# Side-chain changes in a minibinder against a putative sugar diacid recognition protein

The target is a putative sugar diacid recognition domain-containing protein from a marine sediment metagenome.

Target sequence: MKITHKLAQNIVNKTMNILGKNINIMDENGVIIASGDKSRLNQFHEGAAQVIKEGKKLEIYSKDINHLVGAKPGINLPIEHNNKIIGVVGITGEPNEVSPFGEVIKMTVEMMLQQEFLLKEIQLEKQARENFIHDLISGRIGNDSDLFLTRGQIVGNFHRLPPLFNKIRIEYRVSRQERERKGK

Starting binder sequence: MTRKEVKKIFEDKIAKHMEKMTPEQAELALEIFVKLLSDYDSEFAKQLIEIFKEYIEEFKKRKK

Co-folded model of the target and the binder:
């Protein structure tokens, strides 16, 4: 699963307008995929790479800036999904000042991504169901179309879909709901 | 999801980070949260926003 540029940039734009601090989102490779500064897009972010490697947030204070080339004071927090780091959110500013906002932003972004991924999984399941039905119809329209039409009651049962396909979809939805409850 | 279940998620994932905020910071955090979730037509998102608003009102009373 990957954070898209479109989603990441929407988050940056909305958050930065309210907070008044520069915000970056990096992918799982430490590459900036969204920023308040468009010139930063596609650049490697050393702080994000450290967060990904170490699995914990990184705080860079003004007093520590001389130890890091090109670094600005700020915080970088891992964006997690299913116990994996899938990206990093960075907020420019003195860590004491921005840290509480960083944690809320991190949690909000993670909730947004969870909902986006769930919607995508539902859409992919729906598409797979539609493709399966299409393949059944196309296979039955071929050389055996008369057999299928002779069993016109099979067409009448089409809206009751094969039990296996329905079971897969039902199990998938139940499994998603259980993870949401346990993931509170 | 029930409102009780959504409130549990808010308490587990968001509320603990709010304890170190000033009331002004908490209002900004709510504004960011609402702005980010406002495009989602989801009962979960709507309930979570309402719970966050209620939390902020109680939070401000405690800080006075």
């Amino acid at each position: 699963m990957k954070i898209t540029h479109k989603l990441a940039q929407n988050i940056v734009n909305k958050t930065m307008n309210i907070l008044g601090k520069n915000i970056n989102i990096m992918d799982e490779n430490g590459v900036i995929i969204a920023s308040g500064d468009k010139s930063r897009l596609n650049q490697f972010h050393e702080g994000a790479a450290q967060v990904i490697k170490e699995g914990k947030k990184l705080e860079i204070y003004s007093k520590d800036i001389n130890h890091l080339v090109g670094a600005k004071p700020g915080i970088n927090l891992p964006i997690e999904h299913n116990n994996k780091i899938i990206g990093v959110v960075g907020i420019t500013g003195e860590p004491n000042e921005v840290s509480p906002f960083g944690e809320v932003i991190k949690m909000t972004v993670e909730m947004m991504l969870q909902q986006e991924f769930l919607l995508k999984e539902i859409q992919l399941e729906k598409q797979a169901r539609e493709n399966f039905i299409h393949d059944l119809i196309s296979g039955r329209i071929g050389n055996d179309s008369d057999l299928f039409l002779t069993r016109g009651q099979i067409v009448g049962n089409f809206h009751r879909l094969p039990p296996l396909f329905n079971k897969i979809r039902i199990e998938y939805r139940v499994s998603r709901q259980e993870r949401e409850r346990k993931g509170k | 999801m029930t409102r009780k279940e959504v409130k549990k998620i808010f308490e587990d994932k968001i509320a603990k980070h709010m304890e170190k905020m000033t009331p002004e910071q908490a209002e900004l955090a709510l504004e960011i949260f609402v702005k980010l979730l406002s495009d989602y037509d989801s009962e979960f998102a709507k309930q979570l926003i309402e719970i966050f608003k209620e939390y902020i009102e109680e939070f401000k009373k405690r800080k006075k």

All structures and outcomes described here are computed predictions for the binding interface, not measurements.

## The binder's second helix and its flanking loops

The first candidate, p.Ala29Phe + p.Asp39Asn, ranks lower than the starting design. It places an aromatic ring on the binder's second helix and removes a negative charge from the following loop. Neither design has a reliably modelled position on the target, so contacts cannot explain the difference. The starting design remains the current lead.

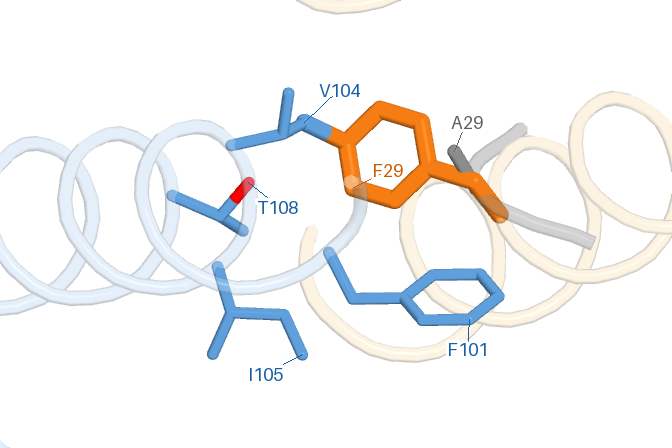
The p.Ala29Phe change, with the old side chain in gray, the new one in orange, and target Phe101, Val104, Ile105 and Thr108 in blue. These views use one predicted model apiece and draw its polar contacts as dashes; the description keeps to bonds found in a majority of the models.

The pair p.Ile9Asp + p.Ala29Trp is predicted to be damaging and is dropped. A charge replaces a hydrophobic side chain in the first helix, and position 29 receives a still larger ring. The binding mode stays uncertain, and neither change can be blamed individually.

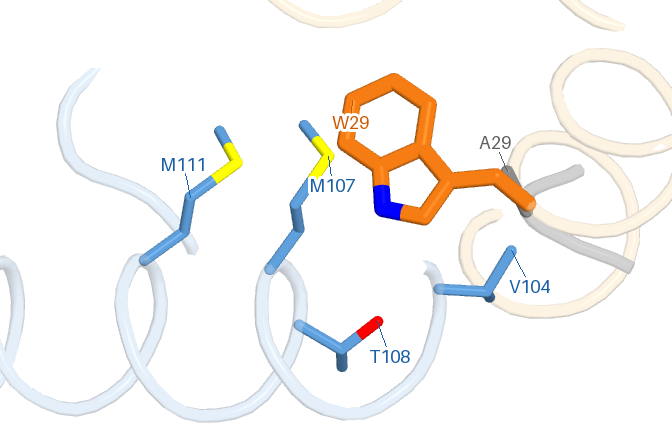
The p.Ala29Trp change, with the old binder overlaid on the new pose, beside target Val104, Met107, Thr108 and Met111.

With p.Phe33Val, predicted affinity is higher, and this candidate becomes the current lead. The binder now adopts a credible pose, in which Val33 of its second helix only grazes target Val104 and Thr108. Since valine makes so little contact, the benefit probably comes from removing a ring that kept the helix from settling against the target.

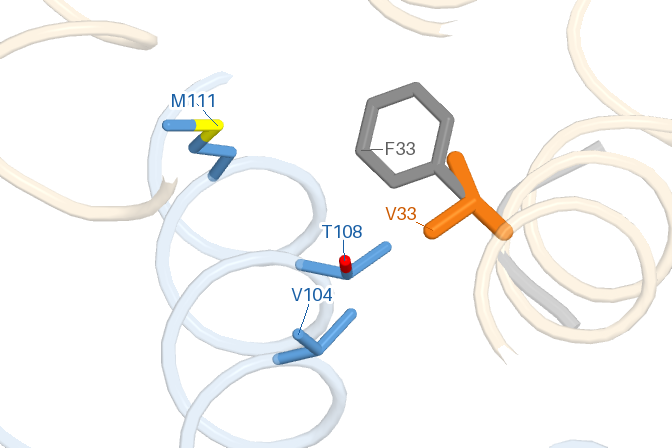
The p.Phe33Val change with target Val104, Thr108 and Met111.

The combination p.Met21Leu + p.Tyr40Phe ranks lower and is not kept. In the current lead, the binder's loop residue Met21 rests on target Pro100 and Phe101, while its Tyr40, in the next loop, lies against target Met112 and Glu116 and hydrogen-bonds to the latter. After the changes, the binder can no longer be placed reliably. Loss of the tyrosine hydroxyl or of methionine's flexible reach could be responsible.

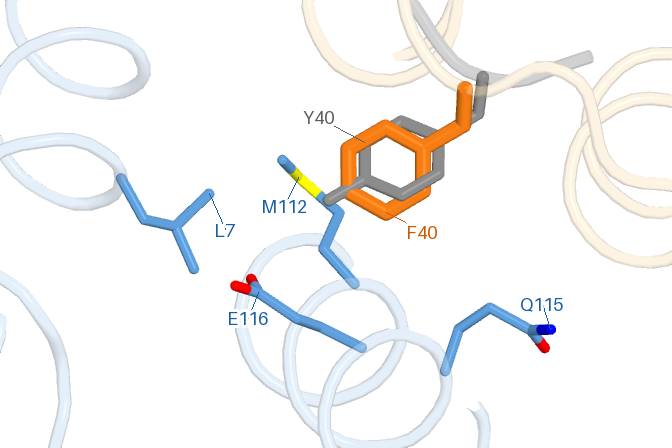
The p.Tyr40Phe change with target Leu7, Met112, Gln115 and Glu116.

On its own, p.Ala29Leu lowers predicted affinity and is discarded. Binder Ala29 sits against target Phe101, and leucine there leaves the complex without a well-defined pose. Together with the earlier phenylalanine and tryptophan candidates, this suggests that position 29 has little room.

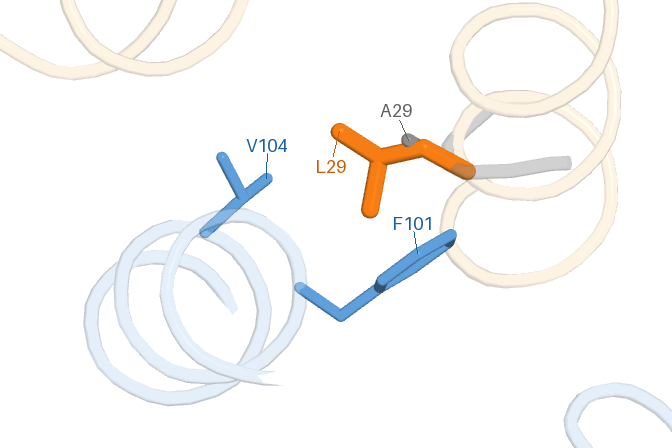
The p.Ala29Leu change beside target Phe101 and Val104.

The change p.Lys35Arg is predicted to be tolerated, with no clear gain. Either side chain on the second helix lies along target Lys14 and Ile18, and a backbone hydrogen bond to that lysine persists. Binder Tyr40 adds a contact with target Gln115, but the two long, basic residues appear interchangeable, and lysine stays.

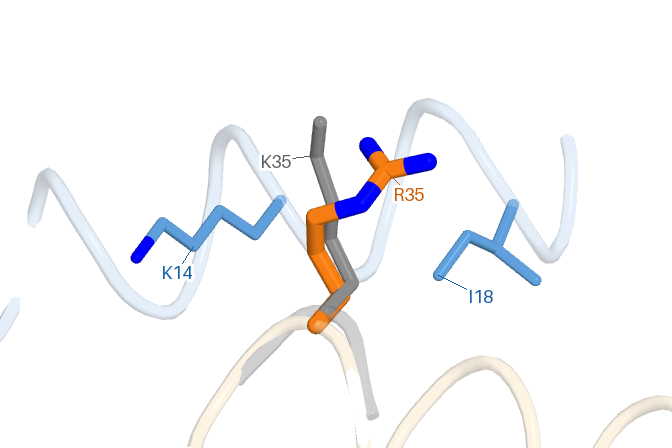
The p.Lys35Arg change with target Lys14 and Ile18.

Introducing p.Glu31Trp leaves the ranking about level. Both residues touch target Ile18, which suggests an edge position with space for a ring. Elsewhere, binder Ile32 and Tyr40 gain contacts with target Ile105 and Gln115, respectively, while binder Ile9 and Phe44 lose theirs with target Met111 and Gln115. These shifts may cancel, and the change is not carried forward.

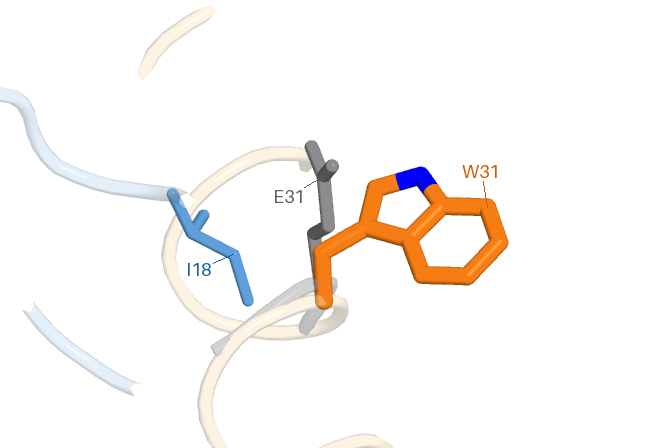
The p.Glu31Trp change next to target Ile18.

The candidate bearing p.Leu28Trp ranks far lower and is set aside. Leu28, on the binder's second helix, fits against target Ile18 and Phe101, whereas tryptophan yields no dependable pose. The indole is probably too bulky for this site, however well its hydrophobic character matches.

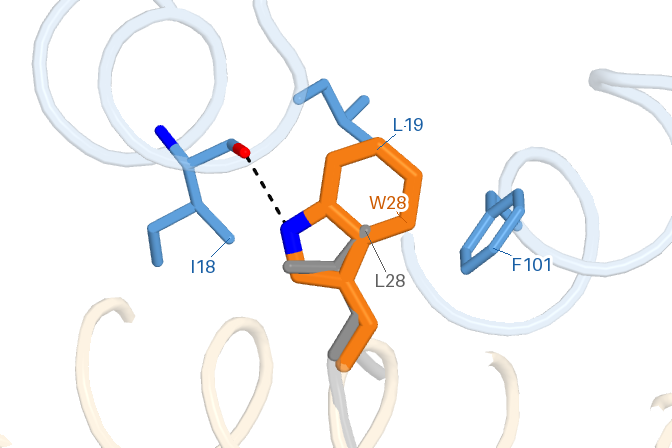
The p.Leu28Trp change with target Ile18, Leu19 and Phe101.

## The binder's second and third helices along the target surface

Together, p.Ser42Asn + p.Phe44Val are predicted to be advantageous, and both enter the current lead. In the binder's loop, Ser42 has no consistent partner, while Asn42 just reaches target Gln115. On its third helix, Phe44 presses against target Met111 and Gln115, but Val44 only brushes Met111, and binder Ile9 loses contact with that methionine. An improvement despite lighter packing may reflect relief of crowding, although this pair does not separate the two changes.

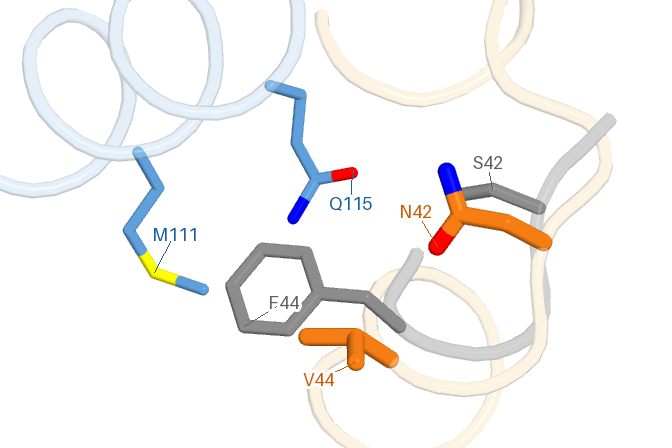
The p.Ser42Asn + p.Phe44Val changes with target Met111 and Gln115.

Predicted affinity is essentially unchanged by p.Leu28Gln, so leucine is retained. Glutamine meets target Phe101 as leucine does. Set beside the tryptophan result, this implies that size matters more than hydrophobicity at binder position 28.

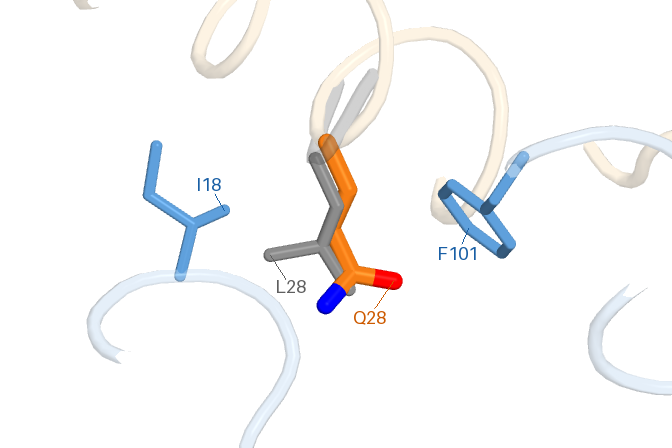
The p.Leu28Gln change beside target Ile18 and Phe101.

In the third helix, p.Leu48Met ranks higher and is adopted. Leucine contacts target Met111, whereas methionine spans both Met107 and Met111, and binder Phe52 also comes to rest on target Met107. The flexible, unbranched chain plausibly molds better to this methionine patch. The gain comes despite the loss of hydrogen bonds from binder Asp39 to target Asn10 and, through the backbone, between binder Lys35 and target Lys14.

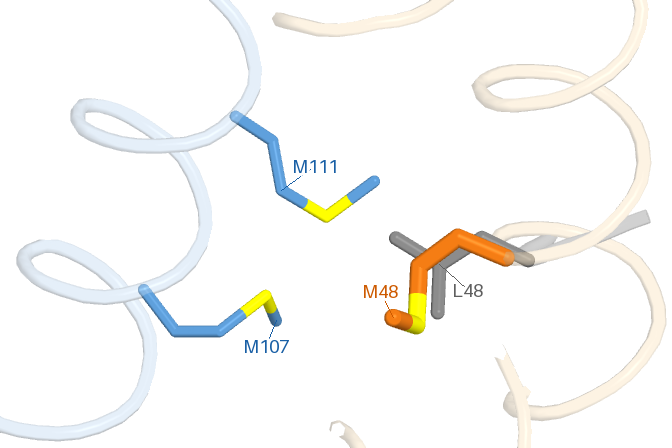
The p.Leu48Met change with target Met107 and Met111.

## Around the target's Met111, Met112 and Gln115

The loop change p.Tyr40His is predicted to be damaging, and the current lead stands. Tyrosine covers target Met112, Gln115 and Glu116 and hydrogen-bonds to the glutamate. Histidine loses that bond and merely skims Met112 and Glu116, presumably because its ring is shorter and more polar.

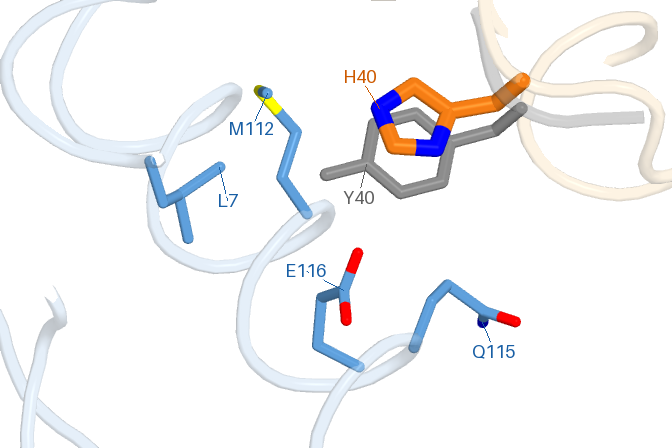
The p.Tyr40His change with target Leu7, Met112, Gln115 and Glu116.

For p.Ala29Ser + p.Tyr40Met, predicted affinity is higher, and both changes are carried forward. Binder Ser29 keeps alanine's contact with target Val104 but not with Phe101. Binder Met40 holds on to target Met112 and Gln115 while giving up Glu116, so that hydrogen bond appears dispensable. Binder Ile14, Ile32 and Leu37 also gain contacts with target Glu103, Ile105 and Met111, respectively. This suggests a closer overall fit, for which neither change can take sole credit.

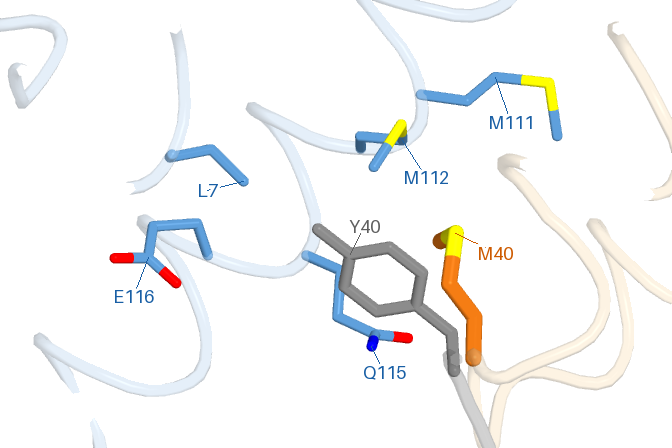
The p.Tyr40Met change with target Leu7, Met111, Met112, Gln115 and Glu116.

The reversion p.Val44Phe ranks far lower, so valine stays. The ring engages target Met111 more fully than valine does, yet binder Met21 parts from target Phe101 and binder Phe52 from target Met107. Local bulk may therefore pry other parts of the interface apart. This isolated change supports a contribution from valine to the earlier paired improvement.

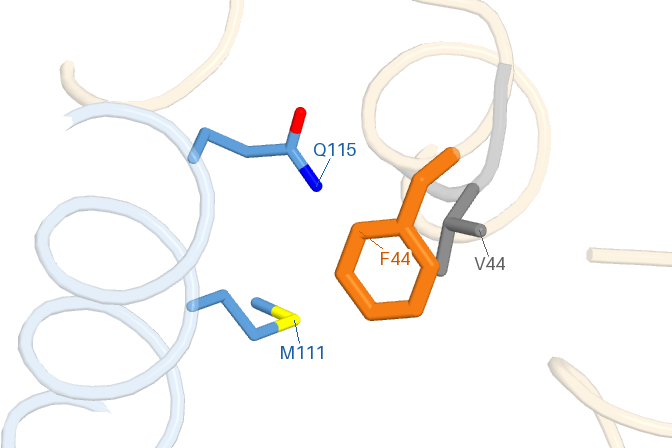
The p.Val44Phe change beside target Met111 and Gln115.

The double change p.Met40Glu + p.Asn42Thr gives lower predicted affinity and is rejected. Binder Met40 lies against target Met112 and Gln115, but glutamate makes only glancing contact with Met112, a hydrophobic partner ill suited to a charge. Binder Asn42, which by now both contacts and hydrogen-bonds to target Gln115, gives way to a threonine that scarcely reaches it. Contacts elsewhere are both gained and lost, and either change could account for the decline.

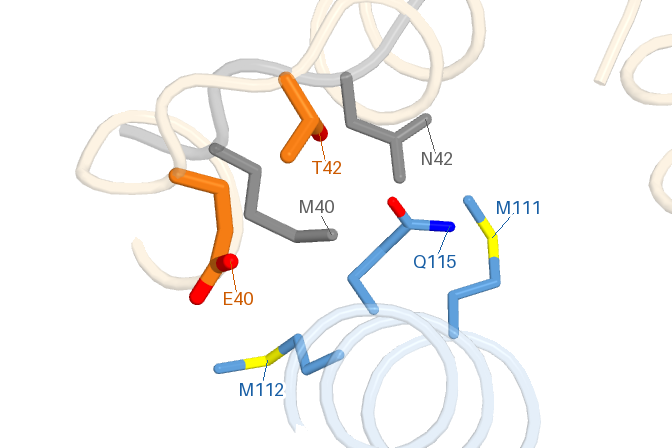
The p.Met40Glu + p.Asn42Thr changes with target Met111, Met112 and Gln115.

On the second helix, p.Leu36Trp is predicted to be severely damaging and is not retained. Binder Leu36 nestles among target Ile11, Lys14, Thr108 and Met112, bridging two helical segments. With tryptophan, no convincing binding mode remains, most likely because the ring overfills this pocket.

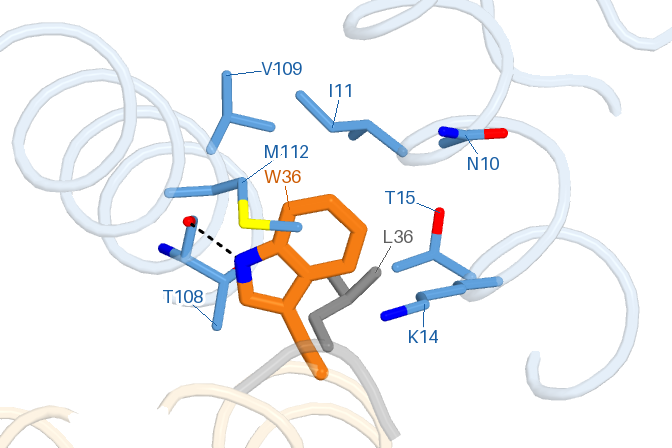
The p.Leu36Trp change amid target residues including Ile11, Lys14, Thr108 and Met112.

One residue along, p.Leu37Met ranks lower, and leucine is kept. Both side chains meet target Thr108 and Met111, so the contacts do not explain the result.

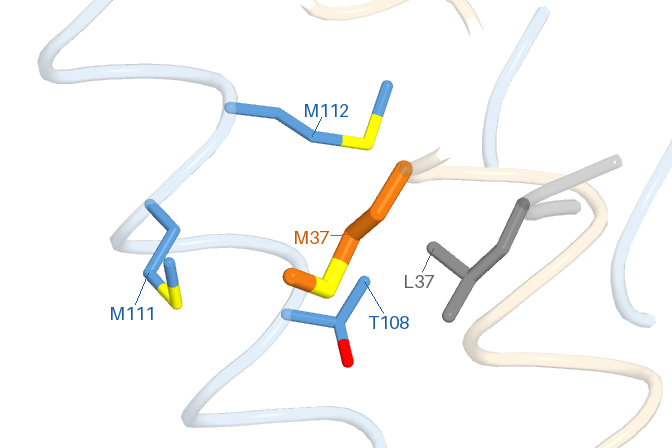
The p.Leu37Met change with target Thr108, Met111 and Met112.

## The interface as a whole

The best design carries p.Ala29Ser + p.Phe33Val + p.Tyr40Met + p.Ser42Asn + p.Phe44Val + p.Leu48Met. It ranks far higher than the starting design, and its interface is predicted with confidence.

Final binder sequence: MTRKEVKKIFEDKIAKHMEKMTPEQAELSLEIVVKLLSDMDNEVAKQMIEIFKEYIEEFKKRKK

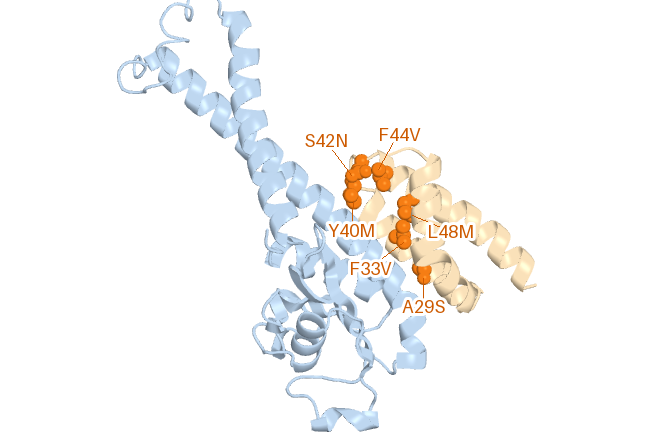
The final complex, with the target in pale blue, the binder in pale orange and side chains that differ from the start as orange spheres.

The predictions favor a binder that lays moderately sized, largely hydrophobic side chains along the target's helices. Binder Ile32 and Leu36 bridge the target segments around Ile11 to Ile18 and Ile105 to Met112, and leucine is preferred to methionine at binder position 37. Binder Ile14, Met48 and Phe52 cover the patch formed by target Val104, Met107 and Met111, while binder Met21, Gln25 and Leu28 gather at target Phe101. In the binder's second loop, the favored combination is methionine at 40, against target Met112, and asparagine at 42, hydrogen-bonded to target Gln115. Nearby, binder Asp39 forms a salt bridge with target Lys14.

The predictions also favor small residues at binder positions 29, 33 and 44. Arginine at 35, tryptophan at 31 and glutamine at 28 are tolerated without benefit. The choices to avoid are phenylalanine at 33 or 44, tryptophan at 28 or 36, leucine or anything bulkier at 29, and histidine or probably glutamate at 40.